Scientist: The target is profilin from Heteroconchia: MGTLEQMPSSWNEYIGTVLSDSGHVSRSAIYGISDSRKWASSAGFDVTSDEVRSLVVGFTDPSRLWKDGVHLGGRKYTCTRSESSLIVGRESADGNGCVIFRCCKCLVIGTHEGEAHPGGCYSVVTKLGEYLKEHGI

The starting nanobody, numbered sequentially along its chain, is: EVQLVESGGGLVQPGGSLTLSCAASGSLTSFPLLAWYRQAPGKKRELVAGIDNDGRLIYMDSVKGRFTISRDNAKNSVYLQMNSLRAEDTAVYYCAAPRFTFGGIDYWGQGTLVTVSS

This is the structural model for those sequences.
């Protein structure tokens, strides 16, 4: 009984455990695709409804992402990859970046800053995103 | 280990109502999301409704306003109230507690059949 692993009890605890505690993600969030509403976010990371809608459109028409960049909480990233389920952005000066994965019902968003391990943010965000997508979420 | 057992399925006319129940053998508070899924013949299994420990509700668009998911932690149970049923709602409905640890085993019930037909 007392030896059972502590499982996350909320979406916020889940992204903390899977994304933040990985050591590769500085800010993280999950947003609903259809209504652009927040399911979860790390403290102080507020992606606006307009920014979420732009991401959703960008998964089918990435022209604005290539031109105007990826915007998360007022911060701009240069779009470096755009695929049917994946958007990647970079801010060149400090090694900062973001990864957005499109699931069935939600977007998984992660950012990294500074000396975060190369590819680590990408790896954990896409791994979580594929898992949720496999489950219809 | 958790076991999930669904009940409440059956044959119902269009416009009718059913309540599906899911009884768990263990505590449901240890799962970030409890959900109902459905699978119609020849189609992929799809999420119908979900409820997390914070009370956030997720519904597929076609059931919003007609279906209500709820939970009763004291009874270790999850419910799906289905109103205004349509032929398109015909499917096997599964209760699920997806694990959010990679490589973990998801918990699924055996399913209960809902048939909406006149």
């Amino acid at each position: 009984m007392g030896t059972l692993e502590q499982m996350p009890s909320s979406w916020n605890e889940y992204i903390g455990t899977v994304l933040s505690d990985s050591g590769h993600v500085s800010r993280s969030a999950i947003y609903g695709i259809s209504d652009s509403r927040k399911w979860a976010s790390s403290a102080g990371f507020d992606v606006t409804s307009d920014e979420v809608r732009s991401l959703v459109v960008g998964f089918t028409d990435p022209s604005r992402l290539w031109k105007d960049g990826v915007h998360l909480g007022g911060r701009k990233y240069t779009c470096t990859r755009s695929e049917s389920s994946l958007i990647v952005g970079r801010e060149s000066a400090d090694g900062n970046g973001c990864v957005i994965f499109r699931c069935c019902k939600c977007l998984v968003i992660g950012t990294h800053e500074g000396e975060a391990h190369p590819g680590g943010c990408y790896s954990v965000v896409t791994k979580l995103g594929e898992y949720l997508k496999e489950h219809g979420i | 280990e958790v076991q999930l057992v669904e009940s409440g399925g059956g044959l119902v006319q269009p416009g009718g109502s059913l309540t599906l129940s899911c009884a768990a053998s263990g505590s449901l508070t240890s799962f970030p999301l409890l959900a109902w899924y459905r699978q119609a013949p020849g189609k992929k299994r799809e999420l119908v409704a979900g409820i997390d420990n914070d009370g956030r509700l997720i519904y597929m668009d076609s059931v919003k306003g007609r279906f209500t998911i709820s939970r009763d932690n004291a009874k270790n149970s999850v419910y799906l109230q289905m109103n205004s049923l349509r032929a398109e709602d015909t499917a096997v409905y599964y209760c699920a507690a997806p694990r959010f640890t990679f490589g973990g085993i998801d918990y699924w019930g055996q399913g209960t059949l809902v048939t909406v037909s006149s």

Colleague: Every structure and binding effect here is predicted, not measured.

Scientist: Is the binder worse after P to Q at position 32, L to Y at 33 and N to F at 53?

Colleague: Yes, it is predicted to bind far worse. Originally, binder P32 and L33 rest against target P8 and I137 respectively, while binder N53 hydrogen-bonds to the backbone of target S9. The larger side chains may crowd these sites, but the mutant has no reliable pose, and no single substitution can be blamed.

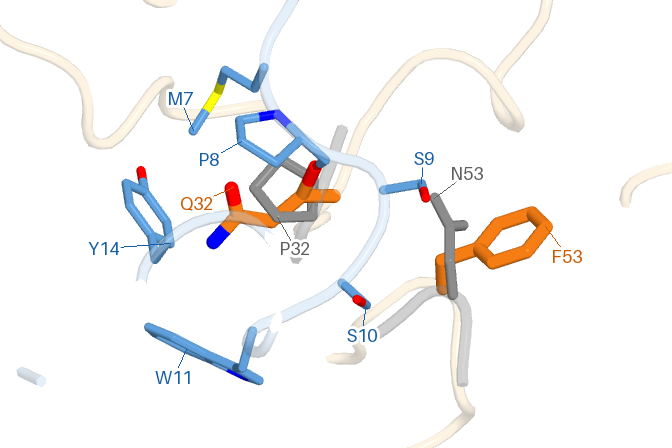
P to Q at 32 and N to F at 53 near target P8, S9 and W11, with old side chains gray, new ones orange and target residues blue. The close-ups each come from a single predicted structure, whose polar contacts are dashed; the description keeps to bonds found in a majority of the models.

Scientist: Is I to N at position 58 harmful or helpful?

Colleague: Harmful, the predictions say. I58, in the binder's CDR2 loop, lies against target W39. The mutant's placement is uncertain, but a polar amide is probably a poorer partner for that aromatic ring.

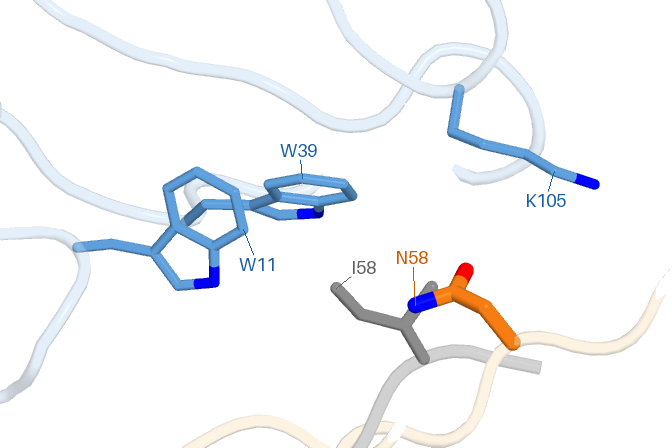
I to N at 58, with target W11, W39 and K105.

Scientist: Will the mutant with S to F at position 30, D to V at 54 and F to A at 100 bind worse?

Colleague: Yes, far worse in the modelling, with no dependable pose. Binder S30 and D54 only graze the target, whereas F100 in CDR3 nestles among target W11, Y14, Y131 and L132. Losing that ring is the likeliest cause, though it isn't tested alone.

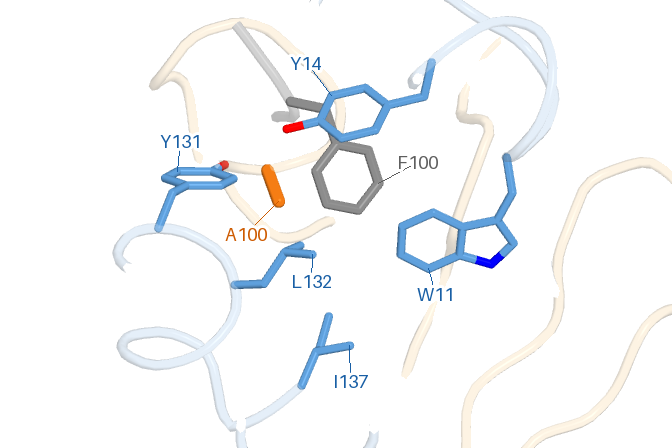
F to A at 100, laid onto the earlier pose among target W11, Y14, Y131 and L132.

Scientist: I only have budget for improvements. Does I to P at position 58 with D to Q at 106 qualify?

Colleague: It doesn't; predicted binding drops sharply, so we keep the starting design. There, binder I58 contacts target W39, and binder D106 hydrogen-bonds to target Y131 and H135. Proline might distort the backbone and glutamine removes a charge, but the mutant cannot be placed with confidence.

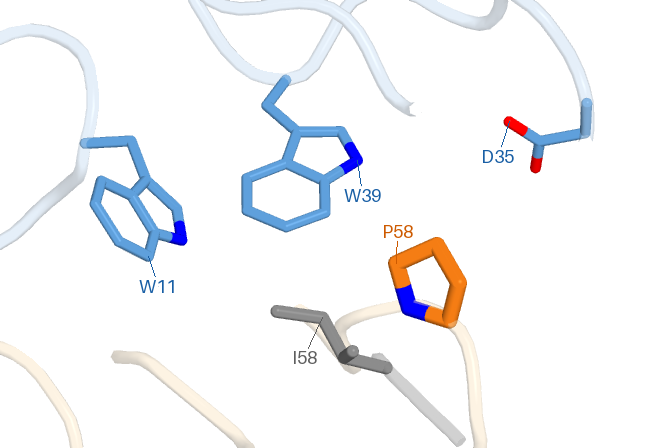
I to P at 58, laid onto the earlier pose beside target W11, D35 and W39.

Scientist: Is the binder worse after P to V at position 32 and R to K at 99?

Colleague: No, it is expected to bind far better, making it the best design so far. In CDR1, V32 reaches target P8, S9, S10 and W11, where proline meets only P8. Binder K99 still touches target M7 but loses the backbone hydrogen bond to Y131, and binder I58 gains contact with target K105. The broader packing at 32 plausibly helps, though the substitutions arrive together.

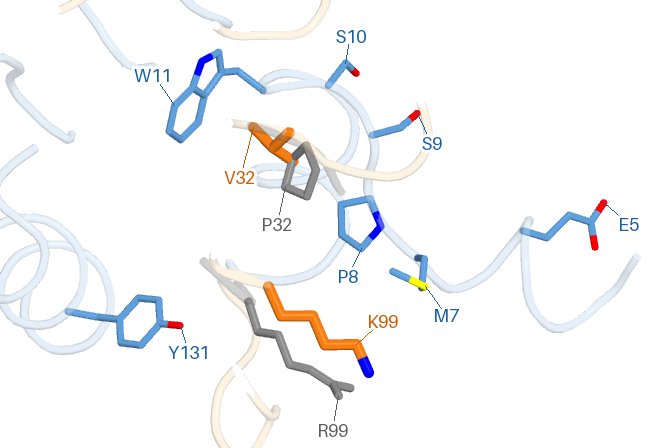
P to V at 32 and R to K at 99, with target M7 through W11 and Y131.

Scientist: On that design, is R to L at position 56 harmful or helpful?

Colleague: Helpful, by prediction, and it carries forward. This CDR2 position gives up a hydrogen bond to the backbone of target K38 but stays against W39. An uncharged, hydrophobic side chain seems to suit that ring well enough to outweigh the loss.

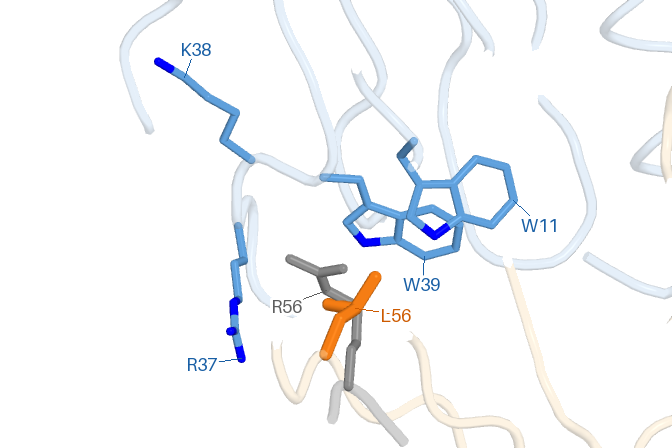
R to L at 56, with target W11, K38 and W39.

Scientist: Is L to K at position 56 going to weaken binding?

Colleague: Yes, computed binding is worse, so leucine stays. Both side chains touch target W39, so the contacts alone don't explain it. Since leucine beats both arginine and lysine, positive charge may be unwelcome here.

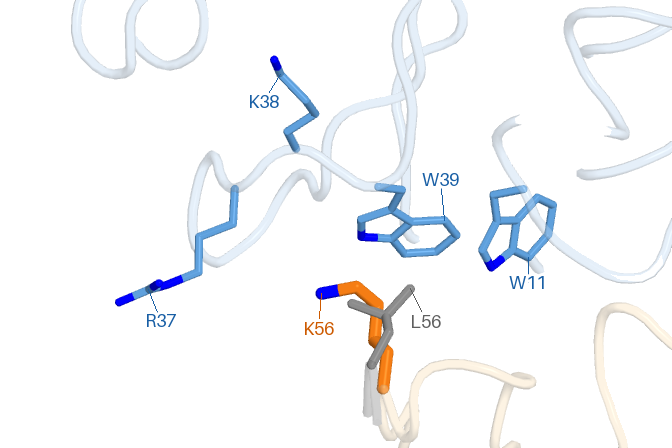
L to K at 56, with target R37, K38 and W39.

Scientist: Does V to L at position 32, with I to L at 58 and K to T at 99, earn a place in my budget?

Colleague: It does; predicted binding rises, and this becomes the best design so far. Binder L32 trades target P8 and S9 for Y14, keeping S10 and W11. Binder L58 keeps target W39 and exchanges K105 for I137, while binder T99 still meets target M7. Binder D52 stops packing against target W11, and binder F100 loses a backbone hydrogen bond to target Y131. The more hydrophobic partners may compensate, but no one substitution can take credit.

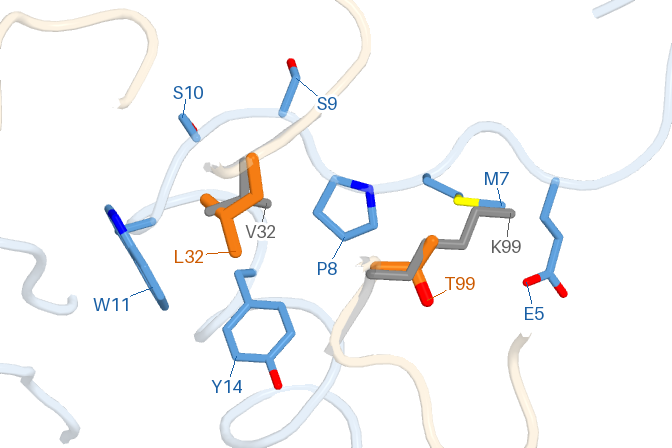
V to L at 32 and K to T at 99, with target M7, S10, W11 and Y14.

Scientist: Is the binder worse after D to Y at position 106 and Y to V at 107?

Colleague: Yes, its predicted binding is much worse. In CDR3, D106 hydrogen-bonds to target H135, while binder Y107 merely brushes target M7. Replacing the small acid with a bulky ring is my suspect, but there is no trustworthy pose to check.

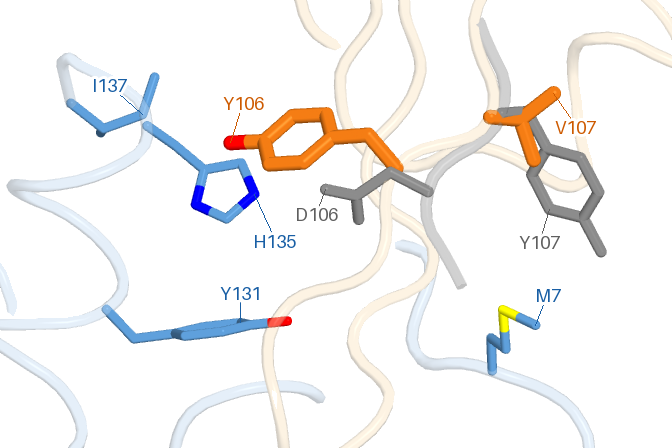
D to Y at 106 and Y to V at 107, laid onto the earlier pose near target M7, Y131 and H135.

Scientist: Are D to E at position 52, D to Q at 54 and Y to I at 107 harmful or helpful together?

Colleague: Very harmful, in the modelling. In CDR2, D52 hydrogen-bonds to target W11, whereas E52 only leans on it. Position 54 still grazes target S10, and 107 loses its faint contact with M7. Binder F100 also loses target W11, and the backbone hydrogen bond to target Y131 passes from binder T101 to F100, suggesting that CDR3 shifts.

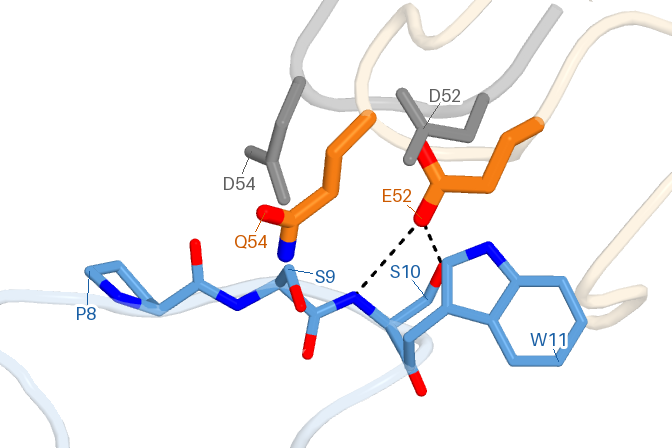
D to E at 52 and D to Q at 54, with target P8 through W11.

Scientist: Will the mutant with Y to F at position 59 bind worse?

Colleague: No, it is predicted to bind about equally, and Y59 stays. This CDR2 residue hydrogen-bonds to target K105 through its backbone either way, which probably makes the hydroxyl dispensable.

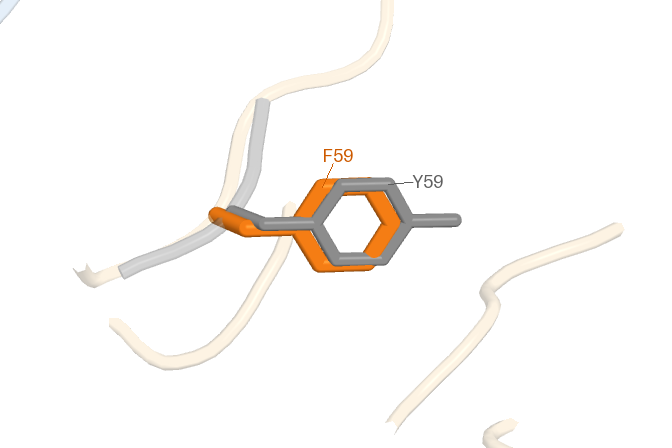
Y to F at 59, with no target residue close enough to draw.

Scientist: Does L to P at position 32 qualify as an improvement?

Colleague: It doesn't; computed binding falls steeply. Binder L32 covers target S10, W11 and Y14, but proline holds only S10, adding a backbone hydrogen bond. Binder L33 and D52 gain packing against target W11, while binder D61 loses its salt bridge to target K105. This lone substitution shows that position 32 matters, probably because leucine reaches the aromatic rings.

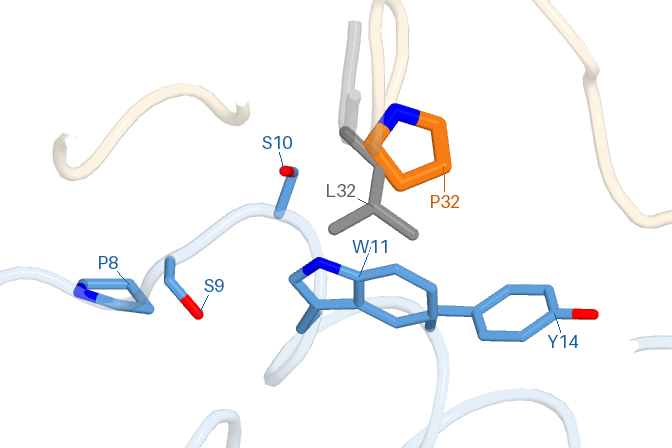
L to P at 32, with target S10, W11 and Y14.

Scientist: Is the binder worse after D to E at position 52 alone?

Colleague: Yes, it is predicted to bind far worse. Yet E52 keeps the hydrogen bond to target W11, adds another to its backbone and presses against it, so the contacts don't explain the loss. Perhaps the longer acid fits only with strain.

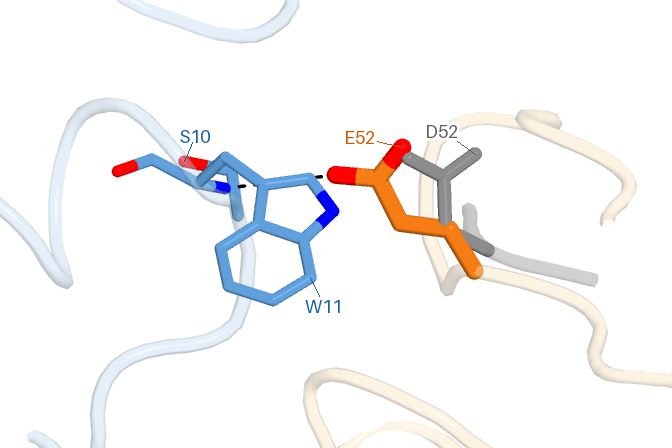
D to E at 52, with target S10 and W11.

Scientist: Is D to K at position 106 harmful or helpful?

Colleague: Harmful, according to the predictions. Lysine loses the hydrogen bond to target H135 and finds no lasting partner, while binder I105 replaces P98 against that histidine. Aspartate can accept a hydrogen bond at short reach, which a long, positive side chain presumably cannot mimic.

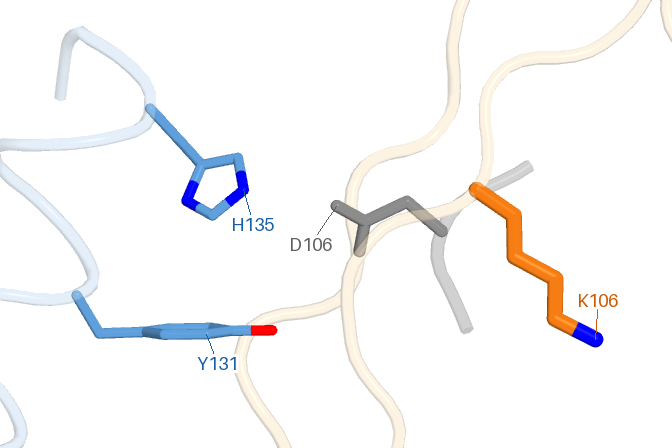
D to K at 106, with target Y131 and H135.

Scientist: Is the mutant with S to G at position 30 and F to Q at 102 going to bind worse?

Colleague: No, expected binding is about the same, so neither substitution is kept. Position 30 skims target M7, P8 and S9 either way. In CDR3, F102 lies across target V18, K127, L128 and Y131; glutamine keeps Y131 and hydrogen-bonds to K127, while binder F100 loses target Y131. The new bond may offset the lost packing.

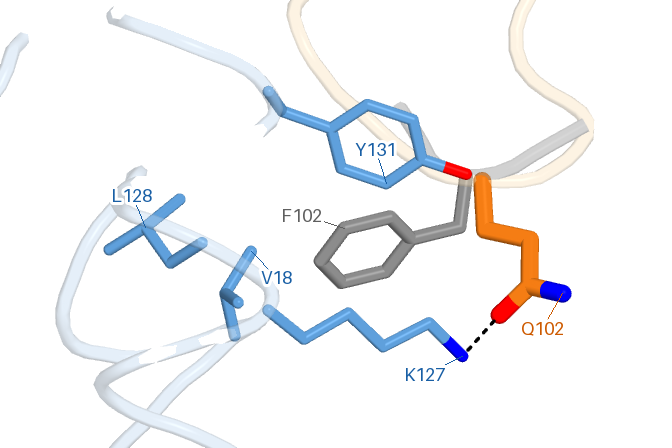
F to Q at 102, with target V18, K127, L128 and Y131.

Scientist: Which design is best overall?

Colleague: The one with P to L at position 32, R to L at 56, I to L at 58 and R to T at 99, predicted to bind far better than the start: EVQLVESGGGLVQPGGSLTLSCAASGSLTSFLLLAWYRQAPGKKRELVAGIDNDGLLLYMDSVKGRFTISRDNAKNSVYLQMNSLRAEDTAVYYCAAPTFTFGGIDYWGQGTLVTVSS

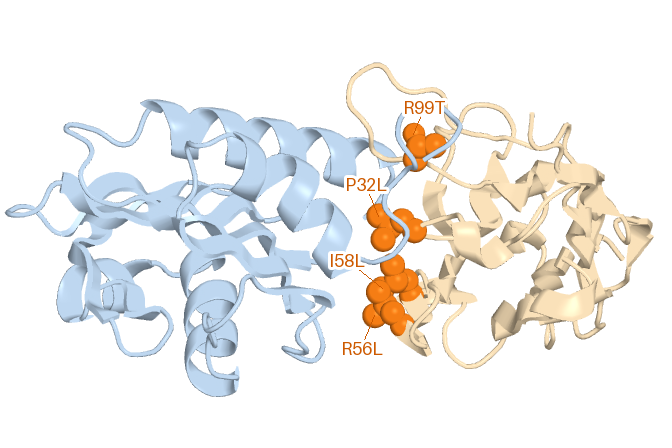
The whole final complex, with the target pale blue, the binder pale orange and side chains that differ from the start as orange spheres.

Scientist: What does this target want from a binder?

Colleague: The predictions favor hydrophobic side chains against its aromatic residues. Binder F100 sits among target W11, Y14, Y131, L132, H135 and I137. Leucine at 32 reaches target W11 and Y14, and leucines at 56 and 58 cover W39.

They also favor short acids at 52 and 106, hydrogen-bonding to target W11 and H135 respectively. The framework adds contacts not tested by substitution: binder Y37 bonds to the backbone of target H135, and binder D61 pairs with target K105. Phenylalanine at 59 appears tolerated, as does glutamine at 102 alongside glycine at 30.

They disfavor proline at 32, glutamate at 52, positive charge at 56, asparagine at 58, lysine at 106 and, probably, removing the ring at 100.